Mutations in a minibinder against bacterial RNA polymerase

This site asks a binder to solve two chemical problems at once. Its strands offer backbone groups that need hydrogen bond partners, while the side chains around them mix hydrophobic patches with charged arginines. The target is a segment of bacterial DNA-directed RNA polymerase, and the binder is a 78-residue miniprotein. Every structure and every effect on binding described here comes from computation, and none has been measured.

Target sequence: MLEVNNFNAIRISLASPEQIRDWSKGEVTKPETINYRTLKPEKDGLFCERIFGPTRDWECYCGKYKRIRYKGIICDKCGVEVTRAKVRRERMGHIQLASP

Starting binder: GSRRAELLVRNDDDGGIRFRAVTSDDRPRVRFSPLRLSPDDAEELVARLFELARDMSDDDEIVIAIDENGKPYAYRVS

Predicted complex (target, then binder):
């Protein structure tokens, strides 16, 4: 059991309640945040736009959609939903730590 | 499966990252930790978590802690 408010430590045990999948918008499989050269979020990383939402309002990651009229469209090239960047404040991903 | 440990991740407005662990009793009442990490610290931590998880057994736990300089680190306990 992990208690988040126990000072400076978090304990993580092997358990996977099915509810975590309902909360998560996708699995983070890479530890990277932003590509150093492009300054864009790495795919499947900690800042992934597919998982957490776009970093720019009304734009998908690859730029195929850049208008509010495309609200709600999920880009078929990059998988990023055209919506407000503020969704990144609420969307969660998950990191799977159990061995296969 | 029941042998998985999963950690919820959320971004912050200031570019930080917060973690939330979920308990094994199917009633996750864990609040997000006040621990907010810079992107660089989060990358190091998550890379370490993946390393620790590769040979983790069902009885193991991973502890995430902060050292005296505010730097996150992780280790496995049995």
């Amino acid at each position: 059991m992990l208690e988040v408010n126990n000072f400076n430590a978090i304990r993580i045990s092997l358990a996977s309640p099915e509810q975590i999948r309902d909360w998560s918008k996708g699995e983070v499989t890479k530890p990277e945040t932003i590509n150093y050269r492009t300054l864009k979020p790495e795919k499947d990383g900690l800042f992934c736009e597919r998982i957490f939402g776009p970093t720019r309002d009304w734009e998908c990651y690859c730029g195929k959609y850049k208008r509010i009229r495309y609200k709600g469209i999920i880009c078929d090239k990059c998988g990023v939903e055209v919506t407000r960047a503020k969704v990144r404040r609420e969307r969660m991903g998950h990191i799977q730590l159990a061995s296969p | 499966g029941s042998r998985r440990a999963e950690l919820l991740v959320r971004n912050d407005d200031d570019g930080g990252i917060r973690f939330r662990a979920v308990t094994s009793d199917d009633r996750p009442r864990v609040r997000f930790s006040p621990l907010r990490l810079s992107p660089d610290d989060a990358e190091e931590l998550v890379a370490r978590l993946f390393e620790l998880a590769r040979d983790m057994s069902d009885d193991d736990e991973i502890v995430i802690a902060i050292d005296e300089n505010g730097k996150p680190y992780a280790y496995r306990v049995s």

In the starting model, the binder's first strand pairs with the target backbone at G93, I95 and L97, and its fourth strand pairs with target N8, I10 and I12. Its helix lies across the target loop from T29 to T33. Each candidate is made from, and compared with, the best design so far, which we call the template.

The first candidate combines E6Q, N11W and F32Y, and is predicted to leave binding about the same. In the first strand, Q6 gives up the glutamate's salt bridge to target R21 and hydrogen bond to S16. Binder W11 rests against target F47 and R88 but lacks the asparagine's hydrogen bonds, and Y32, in the third strand, loses touch with target M92. The broad tryptophan ring may offset these losses, but the effects cannot be separated. The starting design remains the template.

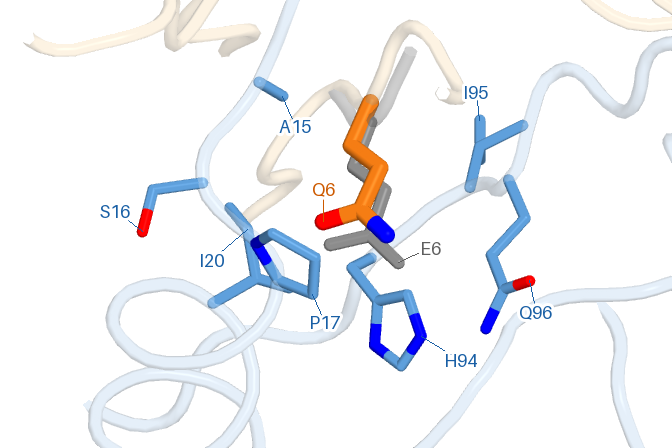
E6Q near target S16, I20 and H94, with the old side chain in gray, the new one in orange and target residues in blue. Dashes in these pictures mark polar contacts in a single prediction; a bond that most other predictions lack is treated as absent in the text.

S2D, in the binder's N-terminal loop, is predicted to be helpful and is carried forward. Neither serine nor aspartate holds a lasting contact with the target. Elsewhere, the backbone of binder M56 gains a hydrogen bond to target S99, while binder I66 loses its backbone bond to target N8. The contacts do not readily explain the gain.

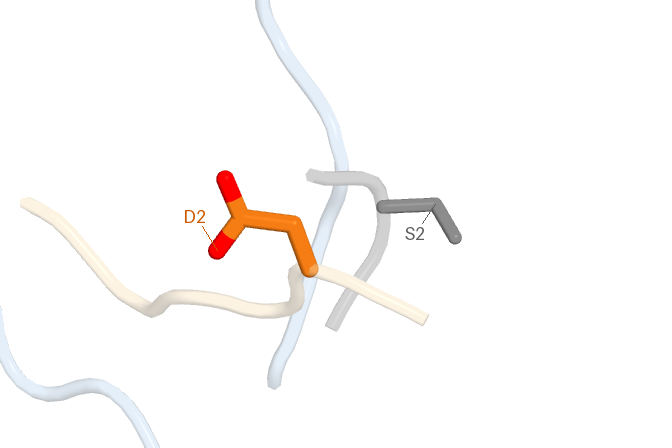
S2D, with the old binder laid onto the new pose and no target residue near enough to draw.

With A65K in the fourth strand, the design is expected to be a much stronger binder, and it becomes the template. The alanine only grazes target N8 and A9, whereas the lysine lies against A9. Binder I64 also gains packing with target I10, and binder L7 with target I95. No salt bridge appears, so the benefit may come from lysine's long hydrocarbon stem helping to seat the strand.

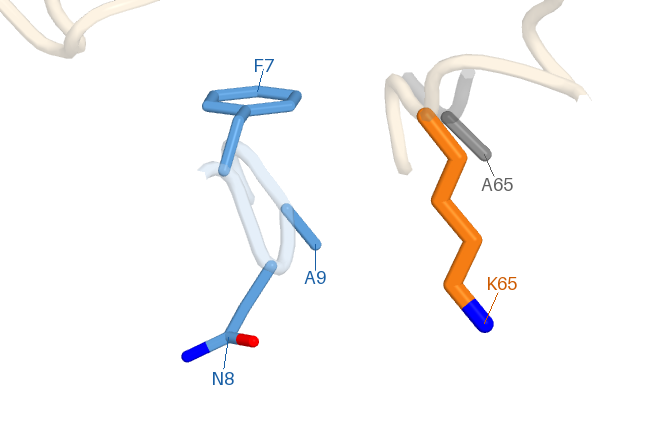
A65K beside target F7, N8 and A9.

V9L and K65M together are predicted to weaken binding greatly, and neither is kept. In the first strand, L9 retains the valine's backbone bond to target G93 and its contact with I95, and also reaches target V28, L46 and F52. Binder M65 touches target A9, as the lysine does. Touching more residues need not mean fitting better: leucine may crowd this pocket, or lysine's charge may matter in a way the contacts do not show.

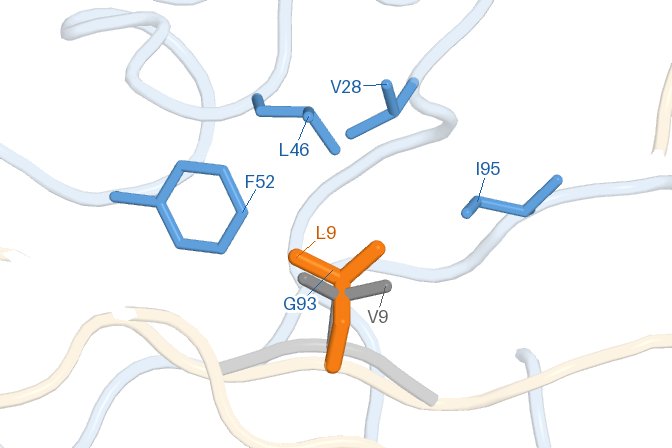
V9L among target V28, L46, F52, G93 and I95.

The combination of P34E, E43A and F50R is predicted to strengthen binding. On the binder's helix, F50 lies over target T29, K30, P31, I95 and L97, while R50 stays by T29 and hydrogen bonds to the backbone of target V28 and T29. Arginine is a natural donor to a loop's exposed carbonyls. Binder A43 keeps contact with target P31 but gives up the glutamate's hydrogen bonds to T33. In the third strand, E34 only brushes target F7, which the proline rests against, though removing proline frees a backbone NH for pairing. No one mutation can take the credit, and all three enter the template.

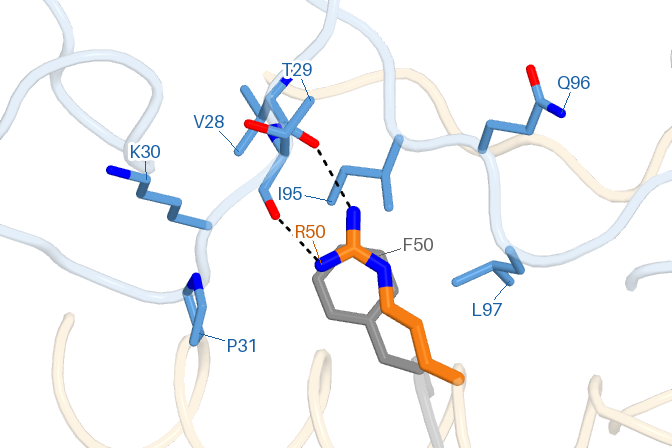
F50R beside target V28 to P31 and I95 to L97.

A5Y is predicted to be very harmful and is dropped. This alanine begins the first strand, where its backbone bonds to target L97 and A98. With tyrosine, the binder cannot be placed reliably on the target. A plausible reading is that the paired strands leave room for a methyl group but not for an aromatic ring.

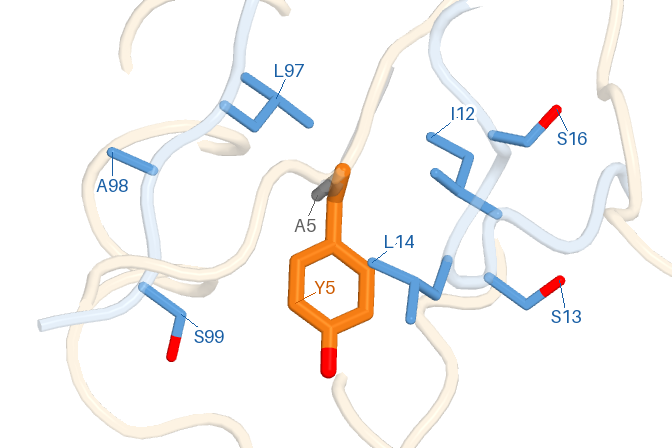
A5Y near target L14, S16, L97 and A98.

The candidate carrying S33W and K65Y is expected to be a much weaker binder, so the template stands. Binder S33, in the third strand, lightly touches target A9 and I10, and binder K65 also meets target A9. The mutant has no dependable modelled complex. Two large rings may crowd the same short stretch of target, although either alone could be responsible.

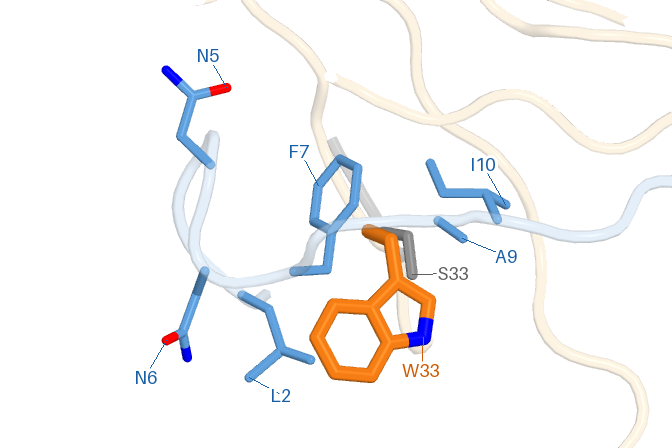
S33W near target N5, N6, F7, A9 and I10.

E61L, in the fourth strand, is predicted to be harmless but brings no gain and is not adopted. The glutamate forms a salt bridge with target R11, which leucine replaces with packing along target R11, I12 and S13. Binder V63 meanwhile loses its contact with that arginine. The exchange of charge pairing for packing appears roughly even.

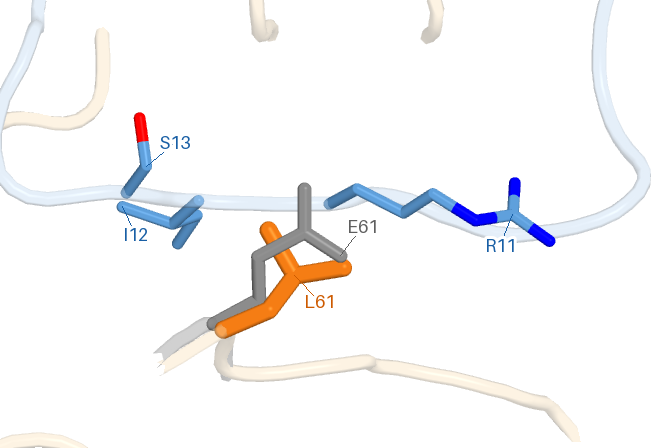
E61L alongside target R11, I12 and S13.

Pairing L8K with P39L is predicted to weaken binding severely, and both are discarded. In the template, L8 of the first strand sits against target I20, W23 and M92, and P39 of the helix against target T33 and F47. No trustworthy arrangement emerges for the mutant. Burying a charge in that hydrophobic patch should be costly, but losing proline at the start of the helix may contribute too.

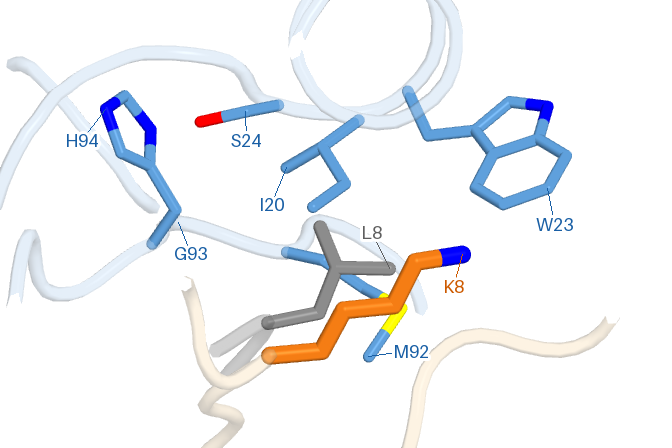
L8K among target I20, W23, M92 and H94.

I17V with L35I is predicted to be helpful, and this pair joins the template. In the second strand, the smaller V17 keeps contact with target F47 and lets go of L46. In the third, I35 meets target N8 and I10, where leucine meets F7. Binder L7 also gains contact with target I10, and binder P28 gains a backbone bond to target M1. Beta-branched isoleucine favors strand geometry and may help align this edge, though the two mutations are not tested separately.

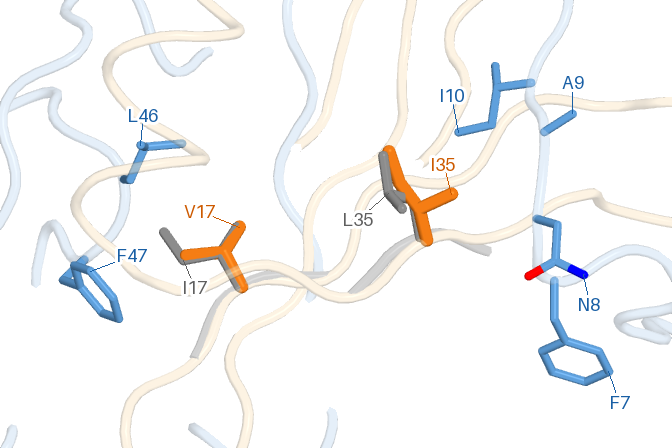
L35I and I17V with target F7, N8, I10, L46 and F47.

With R10M, predicted binding is essentially unchanged. The first-strand arginine hydrogen bonds to the backbone of target R89 and leans on target M92, and methionine keeps only the latter contact. This suggests that the hydrogen bond is dispensable, or is offset by a new backbone bond between binder F32 and target N6. The template keeps its arginine.

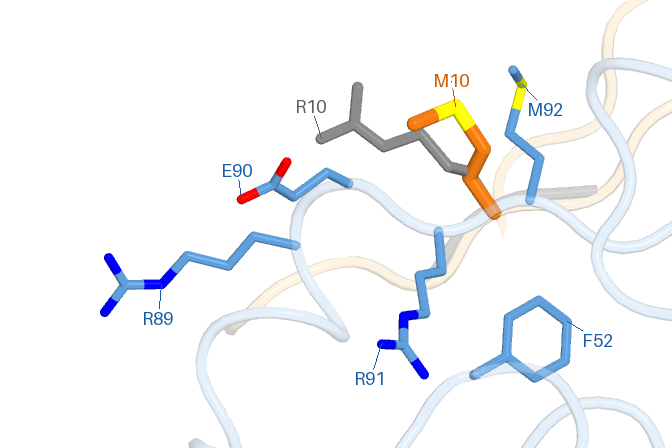
R10M near target F52 and R89 to M92.

Introducing R4M and K65E is expected to give a far weaker binder, and neither is retained. In the N-terminal loop, M4 still bonds through its backbone around target S16, and it removes a positive charge from beside target R21, which ought to be favorable. Binder E65 has only a glancing contact with target A9, much like the lysine in the current template. These contacts explain little. The charge reversal at position 65 is a reasonable suspect, given the earlier result for A65K, but it is not isolated here.

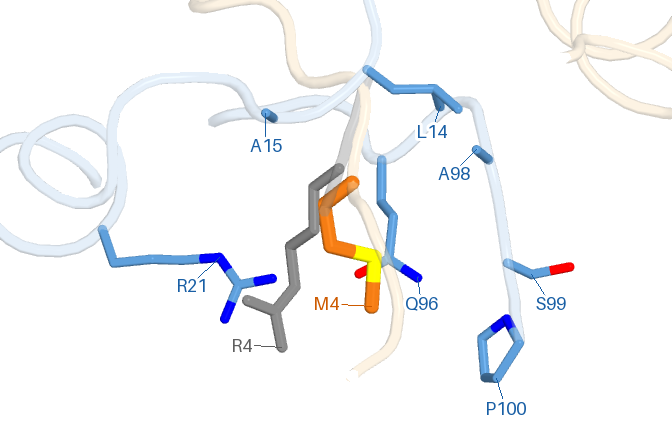
R4M near target L14, A15, R21 and Q96.

L7F is predicted to be neutral, and the leucine stays. Both first-strand residues keep the backbone bond to target I95 and pack against target I12. The ring adds side-chain contacts with target I95 and L97 but loses I10. This hydrophobic pocket seems roomy enough to take either shape.

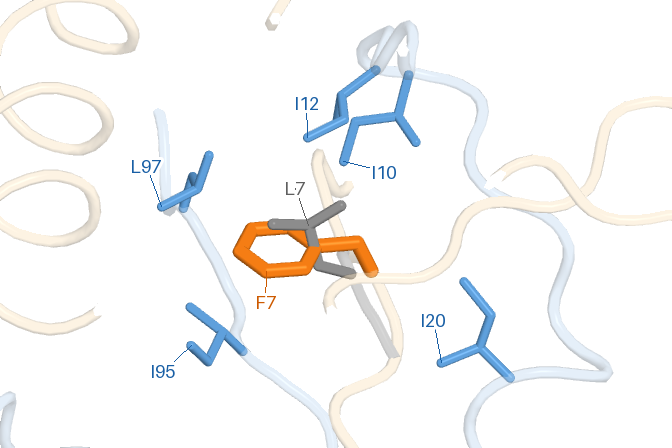
L7F among target I10, I12, I95 and L97.

I35F is predicted to weaken binding and is set aside. Phenylalanine keeps the contact with target I10 but trades N8 for F7, and binder L7 loses its own contact with target I10. Leucine at position 35 also touches target F7, so the branched isoleucine may seat the third strand better than either alternative.

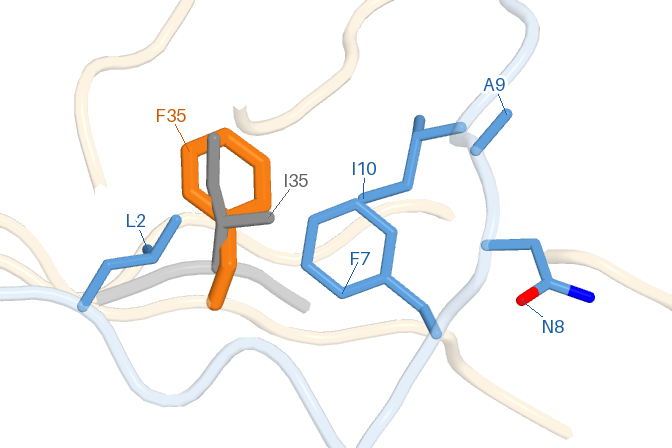
I35F beside target F7, N8, A9 and I10.

The pair N11S and D58T is predicted to be very harmful and is not carried forward. Binder N11 hydrogen bonds to target R88 and the backbone of L46, while lying against target F47 and F52. The shorter serine keeps R88 and F47 but reaches neither L46 nor F52. Binder position 58, in a loop, only skims target L14 with either residue. That makes serine the likelier cause, with a caution: the earlier combination containing N11W also lacks the L46 bond and is tolerated, so filling the space may matter more than that bond.

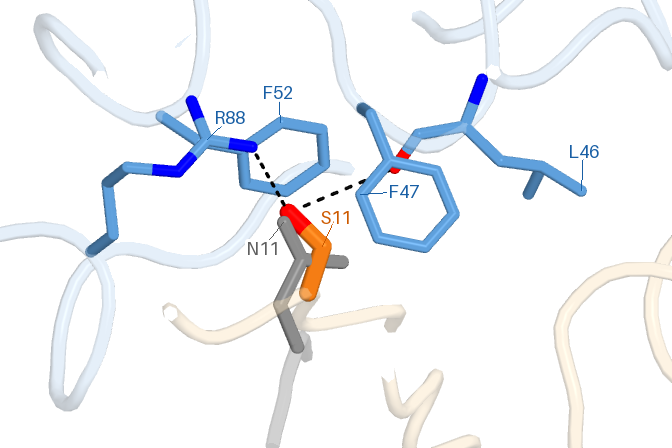
N11S among target L46, F47, F52 and R88.

V30I, in the third strand, is predicted to be harmless, with no advantage, and valine is retained. Both residues pair with the backbone of target M1 and E3 and rest against target L2 and W23. The extra carbon finds no new partner.

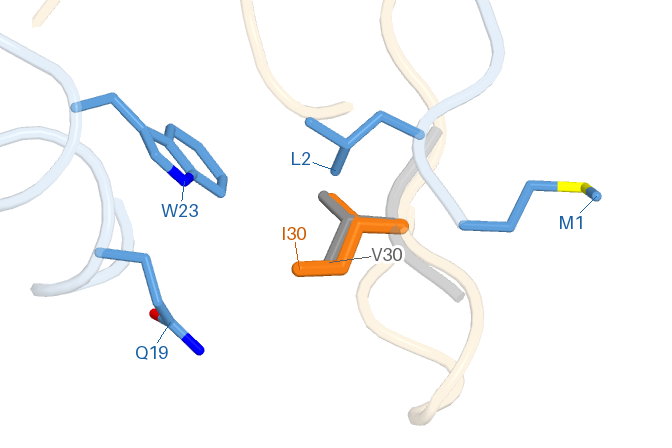
V30I near target M1, L2 and W23.

E34P and K65A, which restore two starting residues, are predicted to weaken binding sharply. In the current template, E34 lies against target V4 and makes a backbone bond with target N6, while binder K65 sits at the fringe of target N8 and A9. The mutant's position on the target is too uncertain to read. Proline has no backbone NH and could disrupt the strand pairing, and alanine undoes a large predicted gain, so both may contribute. The template is unchanged.

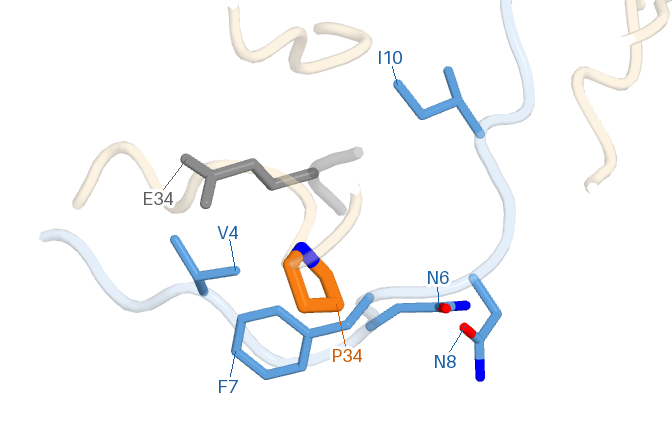
E34P near target V4, N6 and F7, with the variant laid onto the earlier design's pose.

With G15W, the design is expected to be a much weaker binder, and glycine is kept. This second-strand glycine just reaches target F47, whereas tryptophan finds no stable partner on the target. Elsewhere, the salt bridge between binder R31 and target E3 disappears. The local contacts do not account for so large a loss, and the binder's own fold may need glycine's small size or backbone freedom.

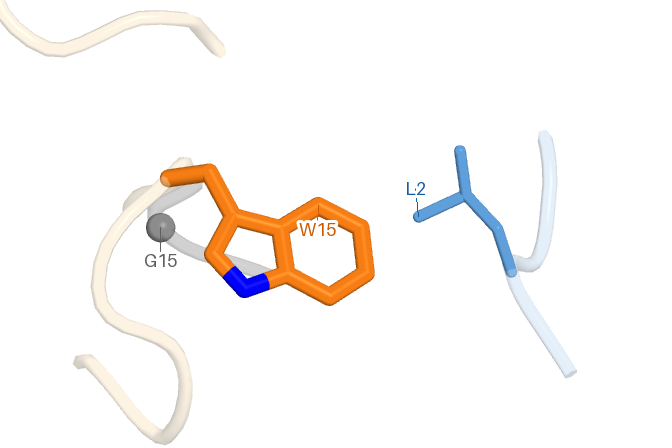
G15W with target L2.

The best design overall is the template that emerges from I17V and L35I. It carries S2D, I17V, P34E, L35I, E43A, F50R and A65K, has a confidently modelled interface, and is expected to be a much stronger binder than the starting design.

Final binder: GDRRAELLVRNDDDGGVRFRAVTSDDRPRVRFSEIRLSPDDAAELVARLRELARDMSDDDEIVIKIDENGKPYAYRVS

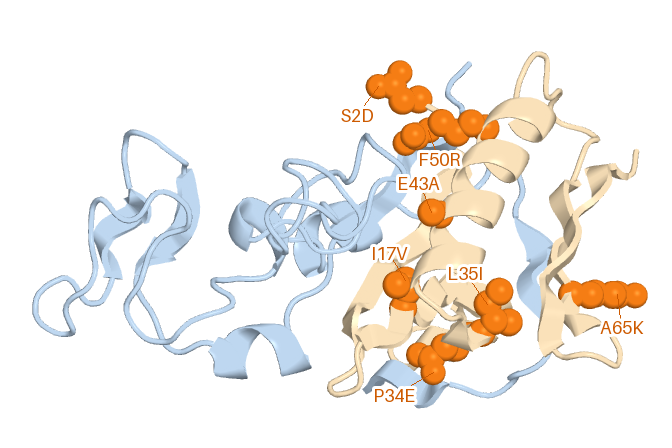
The whole final complex, with the target in pale blue, the binder in pale orange and side chains that differ from the start as orange spheres.

The predictions favor a binder that pairs with this target's backbone along three strands. Binder positions 5, 7 and 9 bond to the target stretch from G93 to A98, positions 62 and 64 to target I12 and I10, and positions 28 to 34 to the target's N-terminal residues. The favored side chains on these strands are a small alanine at 5, beta-branched residues at 9, 30 and 35, and hydrophobic ones at 7 and 8, the latter facing target I20, W23 and M92. Among polar residues, lysine at binder 65 has the clearest support, and aspartate at 2 is predicted to help for reasons that remain unclear. Binder N11 and R50 bond to the backbone of target loops, although the evidence for them, as for E34, comes from combined mutations.

Binder positions 7, 10, 30 and 61 accept the hydrophobic replacements tried without a predicted gain. The predictions argue directly against tyrosine at 5, tryptophan at 15 and phenylalanine at 35. Less certainly, since these mutations come in pairs, they argue against a charge at 8, extra bulk at 9 or 33, a shorter side chain at 11, proline at 34 and giving up the lysine at 65.